Target, a bacterial DUF1330 domain-containing protein: MEAYFIISYDIVDFETFQNYPPAVLGILQQYGGELLVSDTDAVVIEGERKMMHAIIKFPSQEMAMECFNSEEYQAVRAFRVNSTKDNTVIMAKAFNPNA

Starting binder, a nanobody (VHH) of 118 residues: EVQLVESGGGLVQPGGSLTLSCAASGSTSGIDIMAWYRQAPGKKRELVAGITRSGSTMYADSVKGRFTISRDNAKNSVYLQMNSLRAEDTAVYYCAVLLASSGYKFHWGQGTLVTVSS

This is the structural model for those sequences.
Amino acid sequence: MEAYFIISYDIVDFETFQNYPPAVLGILQQYGGELLVSDTDAVVIEGERKMMHAIIKFPSQEMAMECFNSEEYQAVRAFRVNSTKDNTVIMAKAFNPNA
Amino acid sequence: EVQLVESGGGLVQPGGSLTLSCAASGSTSGIDIMAWYRQAPGKKRELVAGITRSGSTMYADSVKGRFTISRDNAKNSVYLQMNSLRAEDTAVYYCAVLLASSGYKFHWGQGTLVTVSS
């Protein structure tokens, strides 16, 4: 039911990148998105990290994809894509052991 | 308001070394990534190096192996050790910080000139 974007990337152009977070936050909220993690200082327990790790919760996969595919989001997506490398953006379902 | 003051620029011969320093003051809570950019005459400003609070670093390909970024969180300061300097490293070097508040705002210092000339 609930869905999560699980996101990581390295920022290579901070000047361009700075336009992305302020532009995207309100768009997420329009689609019920809740920014749970936005962390440039994540602690490595095992493996390797990226410069940014983020998790965004949505009420459903449908709402998450509507946000991603929206004209509003797509208009600002370039700020992220053109300023970052080694992006991972995946959508995962909420864990519910009693479902 | 955060204020950034760079120092350590100057004239150096090719193959030489310089250390740039930048101290942040004012509203320094929320400083996350600290970085160095540079701008040569007639060119766009480019990222040189960045460092997170925990010390994770990244470098432009053109400076890897020659430049080292570091920071002192207690002093809200970031440093750039520049070794094996080349003429193409000549630029105004800018300190910058990313505030990890809602919106991730980016702030610039005034710049310090590095001239690499034989």

The site on the target combined helical residues (Phe14, Glu15, Phe17, Gln18, Asn19, Pro21, Pro22), strand residues (Met51, Met52) and loop residues (Ile11, Val12, Thr40, Asp41, Ala42, Arg49, Lys50). Numbering is sequential along each chain and follows no antibody scheme.

All structures and binding outcomes here are a computer model's predictions, and none was measured. Each variant was made from the parent, meaning the best design up to that point. The first parent was the starting nanobody, which the model could not place reliably on the target.

## Variant 1: G103N

G103N, in CDR3, left the modelled interaction about the same. The new Asn103 grazed target Pro21 and Pro22, but this marginal contact brought no evident advantage over glycine, and the mutation was not kept.

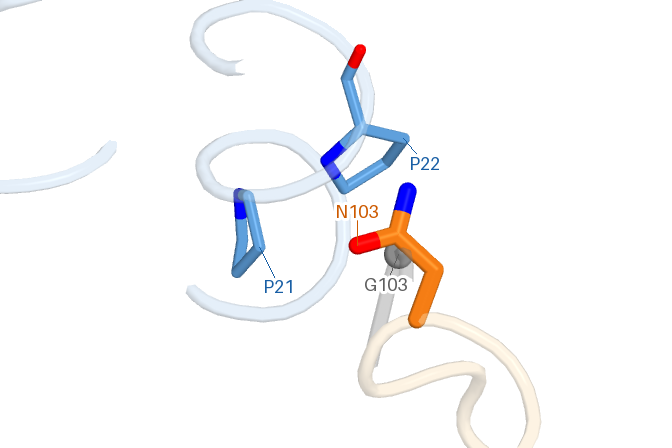
G103N beside target Pro21 and Pro22, with the old side chain in gray, the new one in orange and target residues in blue. Dashes in these pictures mark polar contacts in a single prediction; the text follows the consensus of the predictions, so the two can differ.

## Variant 2: I33Y

I33Y, in CDR1, gave a predicted loss, so Ile33 stayed. A branched aliphatic side chain became a larger aromatic one, but neither design had a dependable placement, leaving no contacts to explain the result.

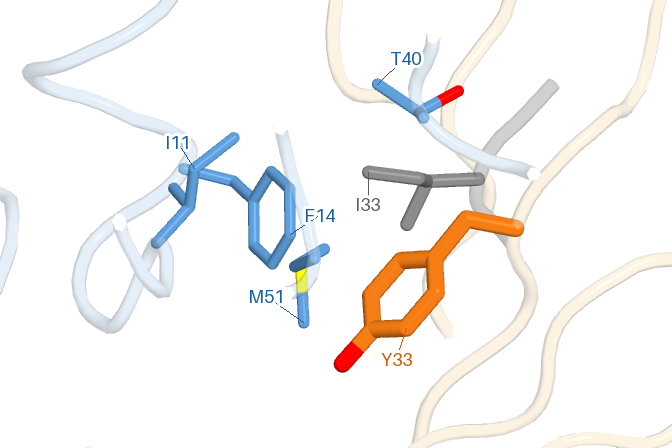
I33Y with target Ile11, Phe14, Thr40 and Met51.

## Variant 3: D32N

Predicted binding was essentially unchanged by D32N, and the parent stood. The mutation removed a negative charge from CDR1 while preserving the side chain's shape, and the nanobody's position remained uncertain.

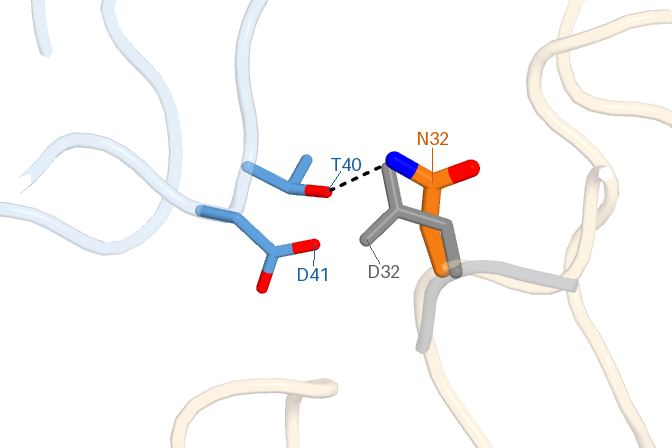
D32N with target Thr40 and Asp41.

## Variant 4: T52K, S54R and Y104F

With T52K and S54R in CDR2 and Y104F in CDR3, the modelled interaction got weaker. Small hydroxyl residues gave way to long cationic ones, and the ring at 104 lost its hydroxyl. No reliable complex emerged to show which change mattered, and all three were dropped.

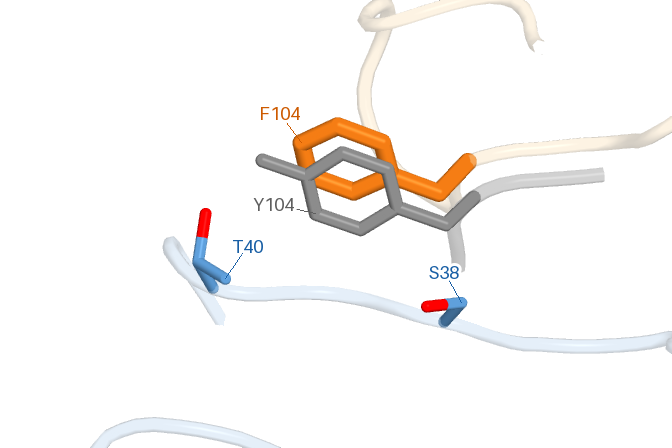
Y104F with target Ser38 and Thr40, the parent superimposed on the variant's pose.

## Variant 5: D32G

D32G made little difference to the prediction and was not adopted. Removing this CDR1 side chain altogether left the binding mode as unresolved as before.

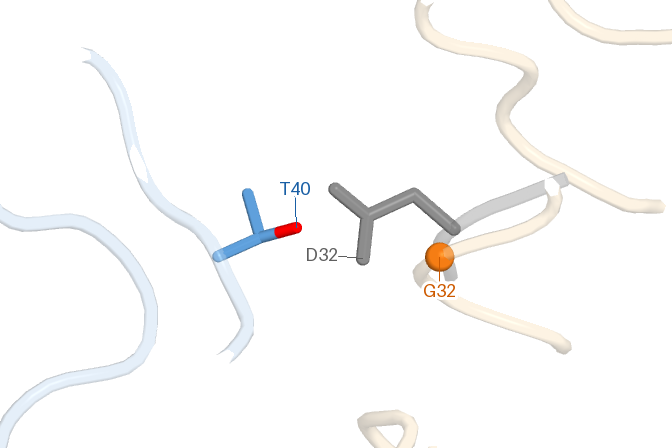
D32G with target Thr40.

## Variant 6: I33V, R53N and Y104L

A predicted loss followed from I33V, R53N and Y104L, one mutation in each CDR. Together they shortened a hydrophobic side chain, removed a positive charge and replaced an aromatic ring. Without trustworthy contacts before or after, the cause stayed open, and the parent was retained.

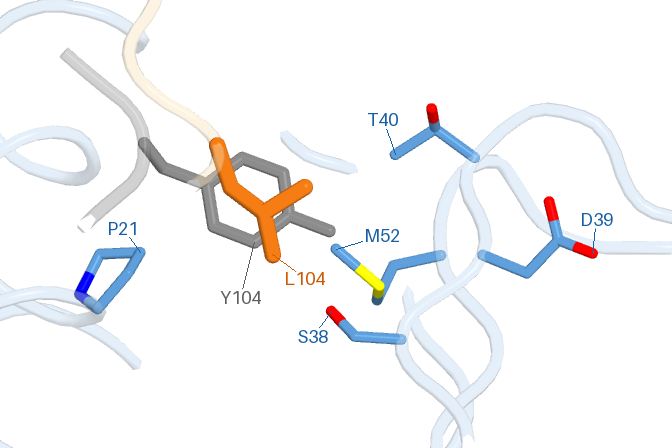
Y104L with target Pro21, Ser38, Asp39, Thr40 and Met52.

## Variant 7: G103V

G103V left predicted binding level with the parent's. Val103 rested against target Pro22, a reasonable nonpolar pairing, but it yielded no clear benefit and was not carried forward.

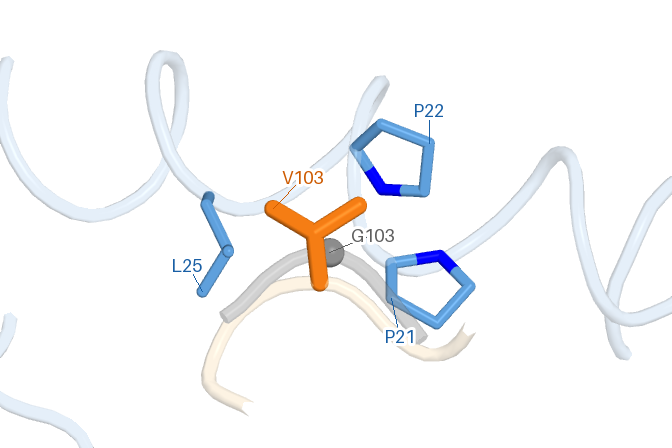
G103V with target Pro21, Pro22 and Leu25.

## Variant 8: G103D

The modelled interaction held steady with G103D, which was set aside. An acidic side chain at this point in CDR3 did not settle the nanobody into a definite position.

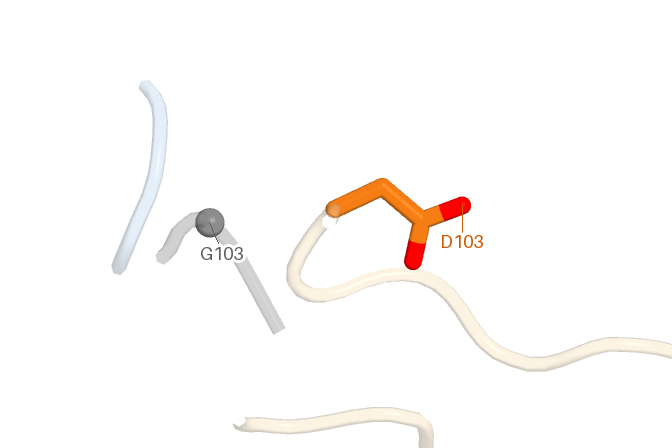
G103D, with the parent superimposed on the variant's pose and no target residue near enough to draw.

## Variant 9: D32I and M58L

Pairing D32I in CDR1 with M58L in CDR2 produced no appreciable predicted change. Ile32 brushed target Thr40, and Leu58 lay against target Val12. Although leucine suits such a nonpolar neighbour, the pair did not displace the parent.

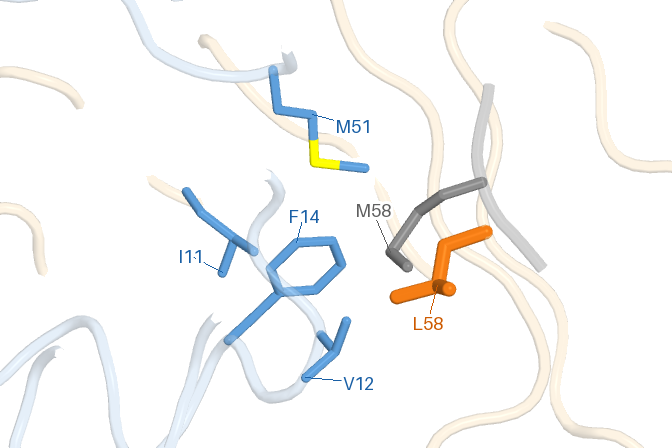
M58L with target Ile11, Val12, Phe14 and Met51.

## Variant 10: G103P

G103P weakened the modelled interaction and was discarded. There were no reliable contacts to interpret. Since asparagine, valine and aspartate had been tolerated here, proline's restriction of the CDR3 backbone seemed a likelier cause than the mere presence of a side chain.

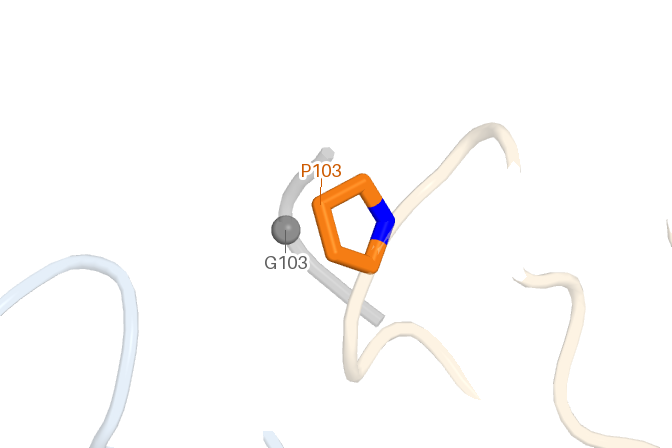
G103P, with the parent overlaid on the variant's pose and no target residue within drawing range.

## Variant 11: M58T and F106H

M58T in CDR2 and F106H in CDR3 brought a predicted gain, and this variant became the parent. Unlike the starting nanobody, it had a well-defined position. Thr58 and His106 both lay against target Phe14, while His106 also contacted target Glu15 and hydrogen-bonded to target Gln18.

Histidine keeps a flat ring but adds nitrogens that can hydrogen-bond, which may have suited this partly aromatic, partly polar helix surface. Neither mutation was tested alone, so the credit belonged to the pair.

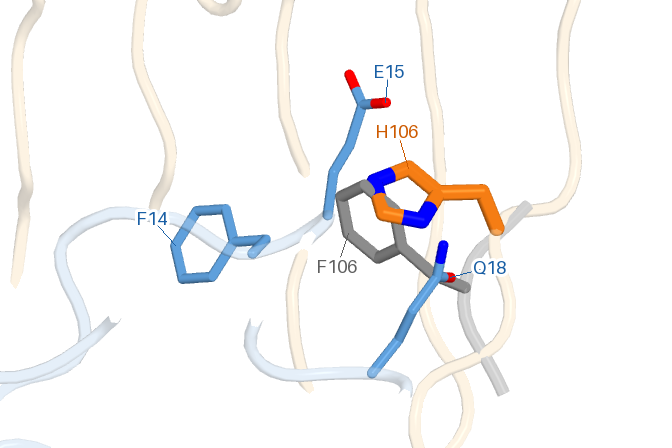
F106H with target Phe14, Glu15 and Gln18.

## Variant 12: T52S

The modelled interaction got stronger with T52S, in CDR2, and the mutation was kept. Thr52 had sat against target Thr40 and Met51, whereas Ser52 only skimmed them. Nearby, binder Ser54 gained contact with target Arg49. Losing a methyl group may have let the loop settle more favorably, even though position 52 itself touched less.

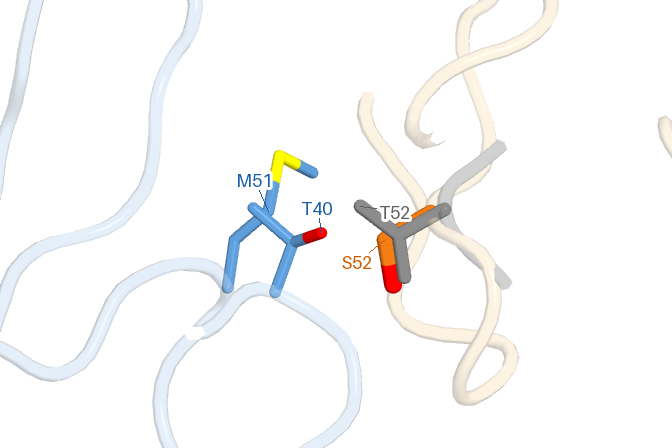
T52S with target Thr40 and Met51.

## Variant 13: Y104W

Y104W, in CDR3, produced a large predicted gain and passed into the parent. Tyr104 had contacted target Phe17, Pro21, Thr40 and Met52. Trp104 gave up Thr40 but held the nonpolar partners, which its broader indole ring probably covered better.

CDR1 also gained contacts, with binder Asp32 meeting target Thr40 and binder Ile33 meeting target Met51. Part of the benefit may therefore have come from a better fit beyond the mutated residue.

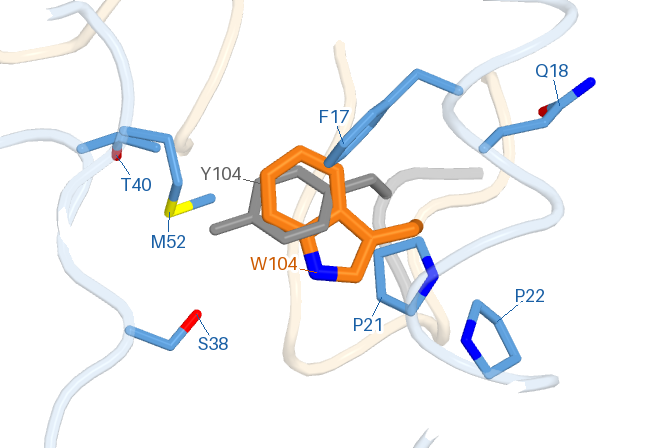
Y104W among target residues including Phe17, Pro21, Thr40 and Met52.

## Variant 14: S54H

S54H made the modelled interaction much weaker and was rejected. In the parent, Ser54 of CDR2 had nestled against target Asp41 and Arg49, using both its backbone and its hydroxyl to hydrogen-bond with Arg49 and the backbone of target Thr40. With His54, the model could no longer place the nanobody with confidence. The ring was probably too bulky for such a close approach between backbones.

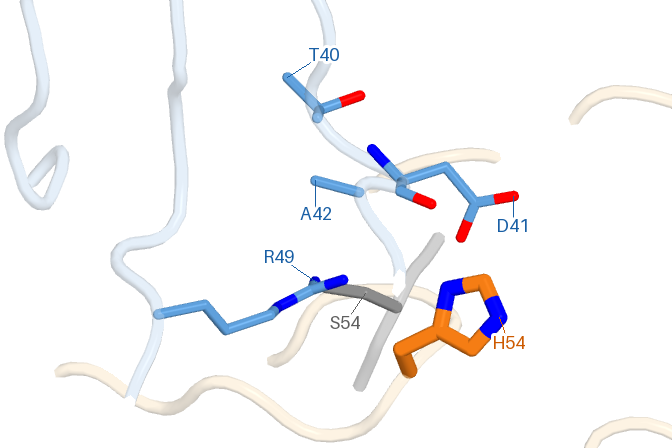
S54H with target Thr40, Asp41, Ala42 and Arg49.

## Variant 15: W104S

W104S caused a large predicted loss, so Trp104 stayed. Its indole had covered target Phe17, Pro21 and Met52, and with serine there was no longer a dependable binding mode. A small polar residue presumably could not span this hydrophobic patch, which supported a role for Trp104 as an anchor.

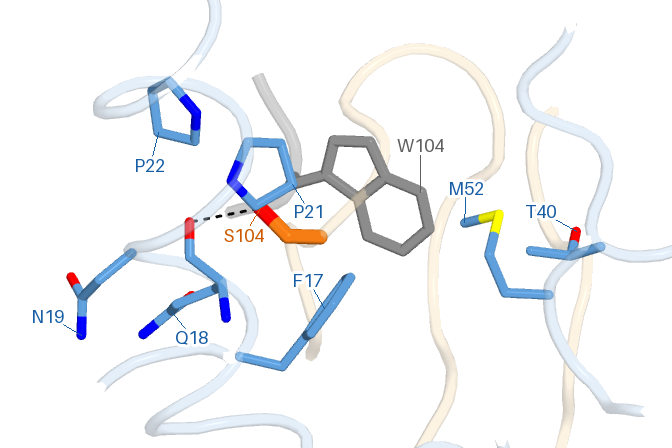
W104S among target residues including Phe17, Pro21, Pro22 and Met52.

## Variant 16: S52N, S101R and W104Y

Combining S52N in CDR2 with S101R and W104Y in CDR3 left the modelled interaction far weaker, and none was kept. In the parent, Ser52 lay against target Met51, Ser101 had no consistent partner, and Trp104 covered the hydrophobic patch. The variant had no reliable placement.

Undoing Y104W probably contributed, given that mutation's effect alone. However, earlier parents had docked with Tyr104, so the larger Asn52 or the charged Arg101 may have added to the loss.

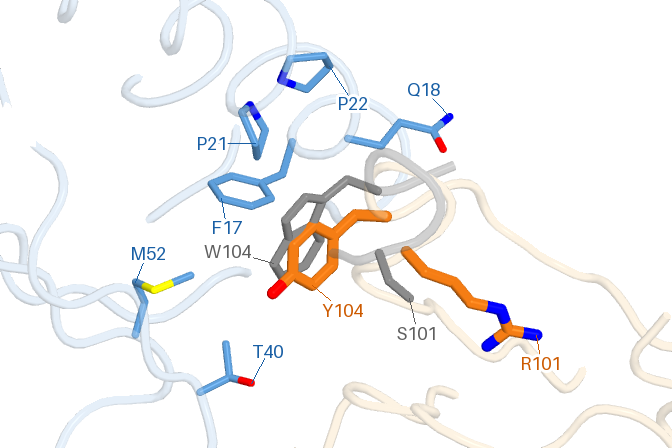
W104Y and S101R with target residues including Phe17, Pro21, Pro22 and Met52.

## Variant 17: A35T, S54A and S56D

A35T in CDR1, with S54A and S56D in CDR2, gave a predicted gain, and all three were retained. Thr35 reached target Phe14, whereas Ala35 had made no lasting contact. Asp56 preserved the contact of Ser56 with target Met51 and added a salt bridge to target Arg49. Ala54 lost the hydrogen bonds of the serine hydroxyl, but kept its backbone bonds to target Thr40 and Arg49 and still fitted against Asp41 and Arg49.

Elsewhere, binder Thr58 gained a hydrogen bond to the backbone of target Ile11 and contact with target Val12, while binder Leu98 lost contact with Phe14. The new interactions plausibly outweighed the lost ones, although no single mutation could be credited.

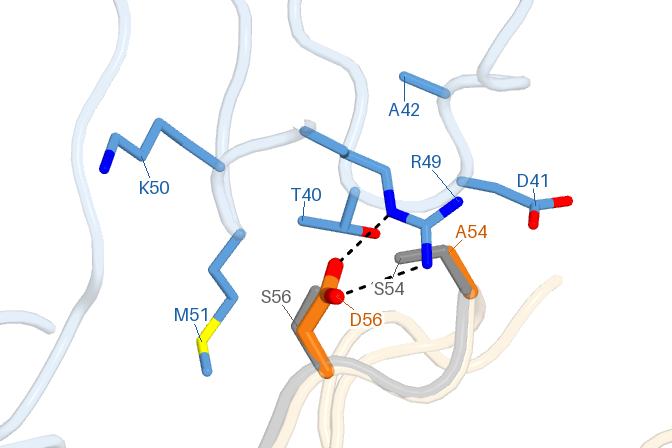
S54A and S56D with target residues including Thr40, Asp41, Arg49 and Met51.

## The resulting design

Variant 17 was the best overall, with a confidently modelled interface and far stronger predicted binding than the start. It carried A35T, T52S, S54A, S56D, M58T, Y104W and F106H.

Final sequence: EVQLVESGGGLVQPGGSLTLSCAASGSTSGIDIMTWYRQAPGKKRELVAGISRAGDTTYADSVKGRFTISRDNAKNSVYLQMNSLRAEDTAVYYCAVLLASSGWKHHWGQGTLVTVSS

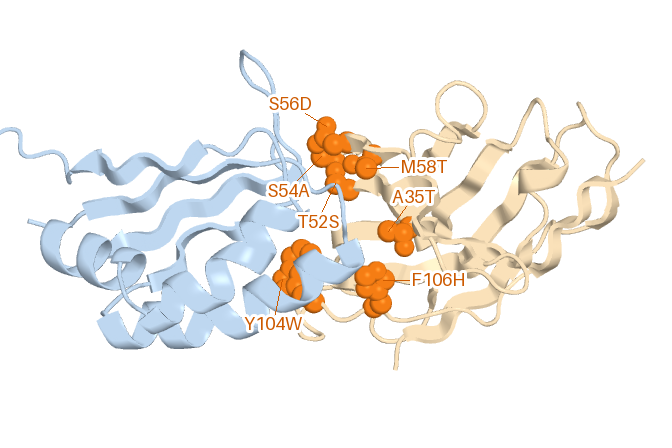
The whole final complex, with the target in pale blue, the binder in pale orange and side chains that differ from the start as orange spheres.

## What the predictions favored

On the target's patch of Phe17, Pro21, Pro22 and Met52, the predictions favored a large aromatic residue at binder position 104, with tryptophan well ahead of tyrosine. Target Phe14 formed another hydrophobic focus, surrounded by binder Ile33, Thr35, Leu47, Thr58 and His106. Side chains able to both pack and hydrogen-bond suited its edges, as with Thr58 at the target's Ile11 backbone and His106 at target Gln18.

In CDR2, small residues were favored: serine at 52, and serine or alanine at 54, where the backbone paired with that of target Thr40. Complementary charges bordered the interface, with binder Arg53 meeting target Asp41, Asp56 meeting target Arg49, and framework Arg45 meeting target Glu15. Binder Tyr37 also lay against Glu15, and binder Asp32 hydrogen-bonded to Thr40. The separate worth of these contacts was not established.

The predictions argued most clearly against bulk at 54 and a small polar residue at 104. Tyrosine at 33 and proline at 103 were also disfavored, although both were tried only in the poorly placed starting design.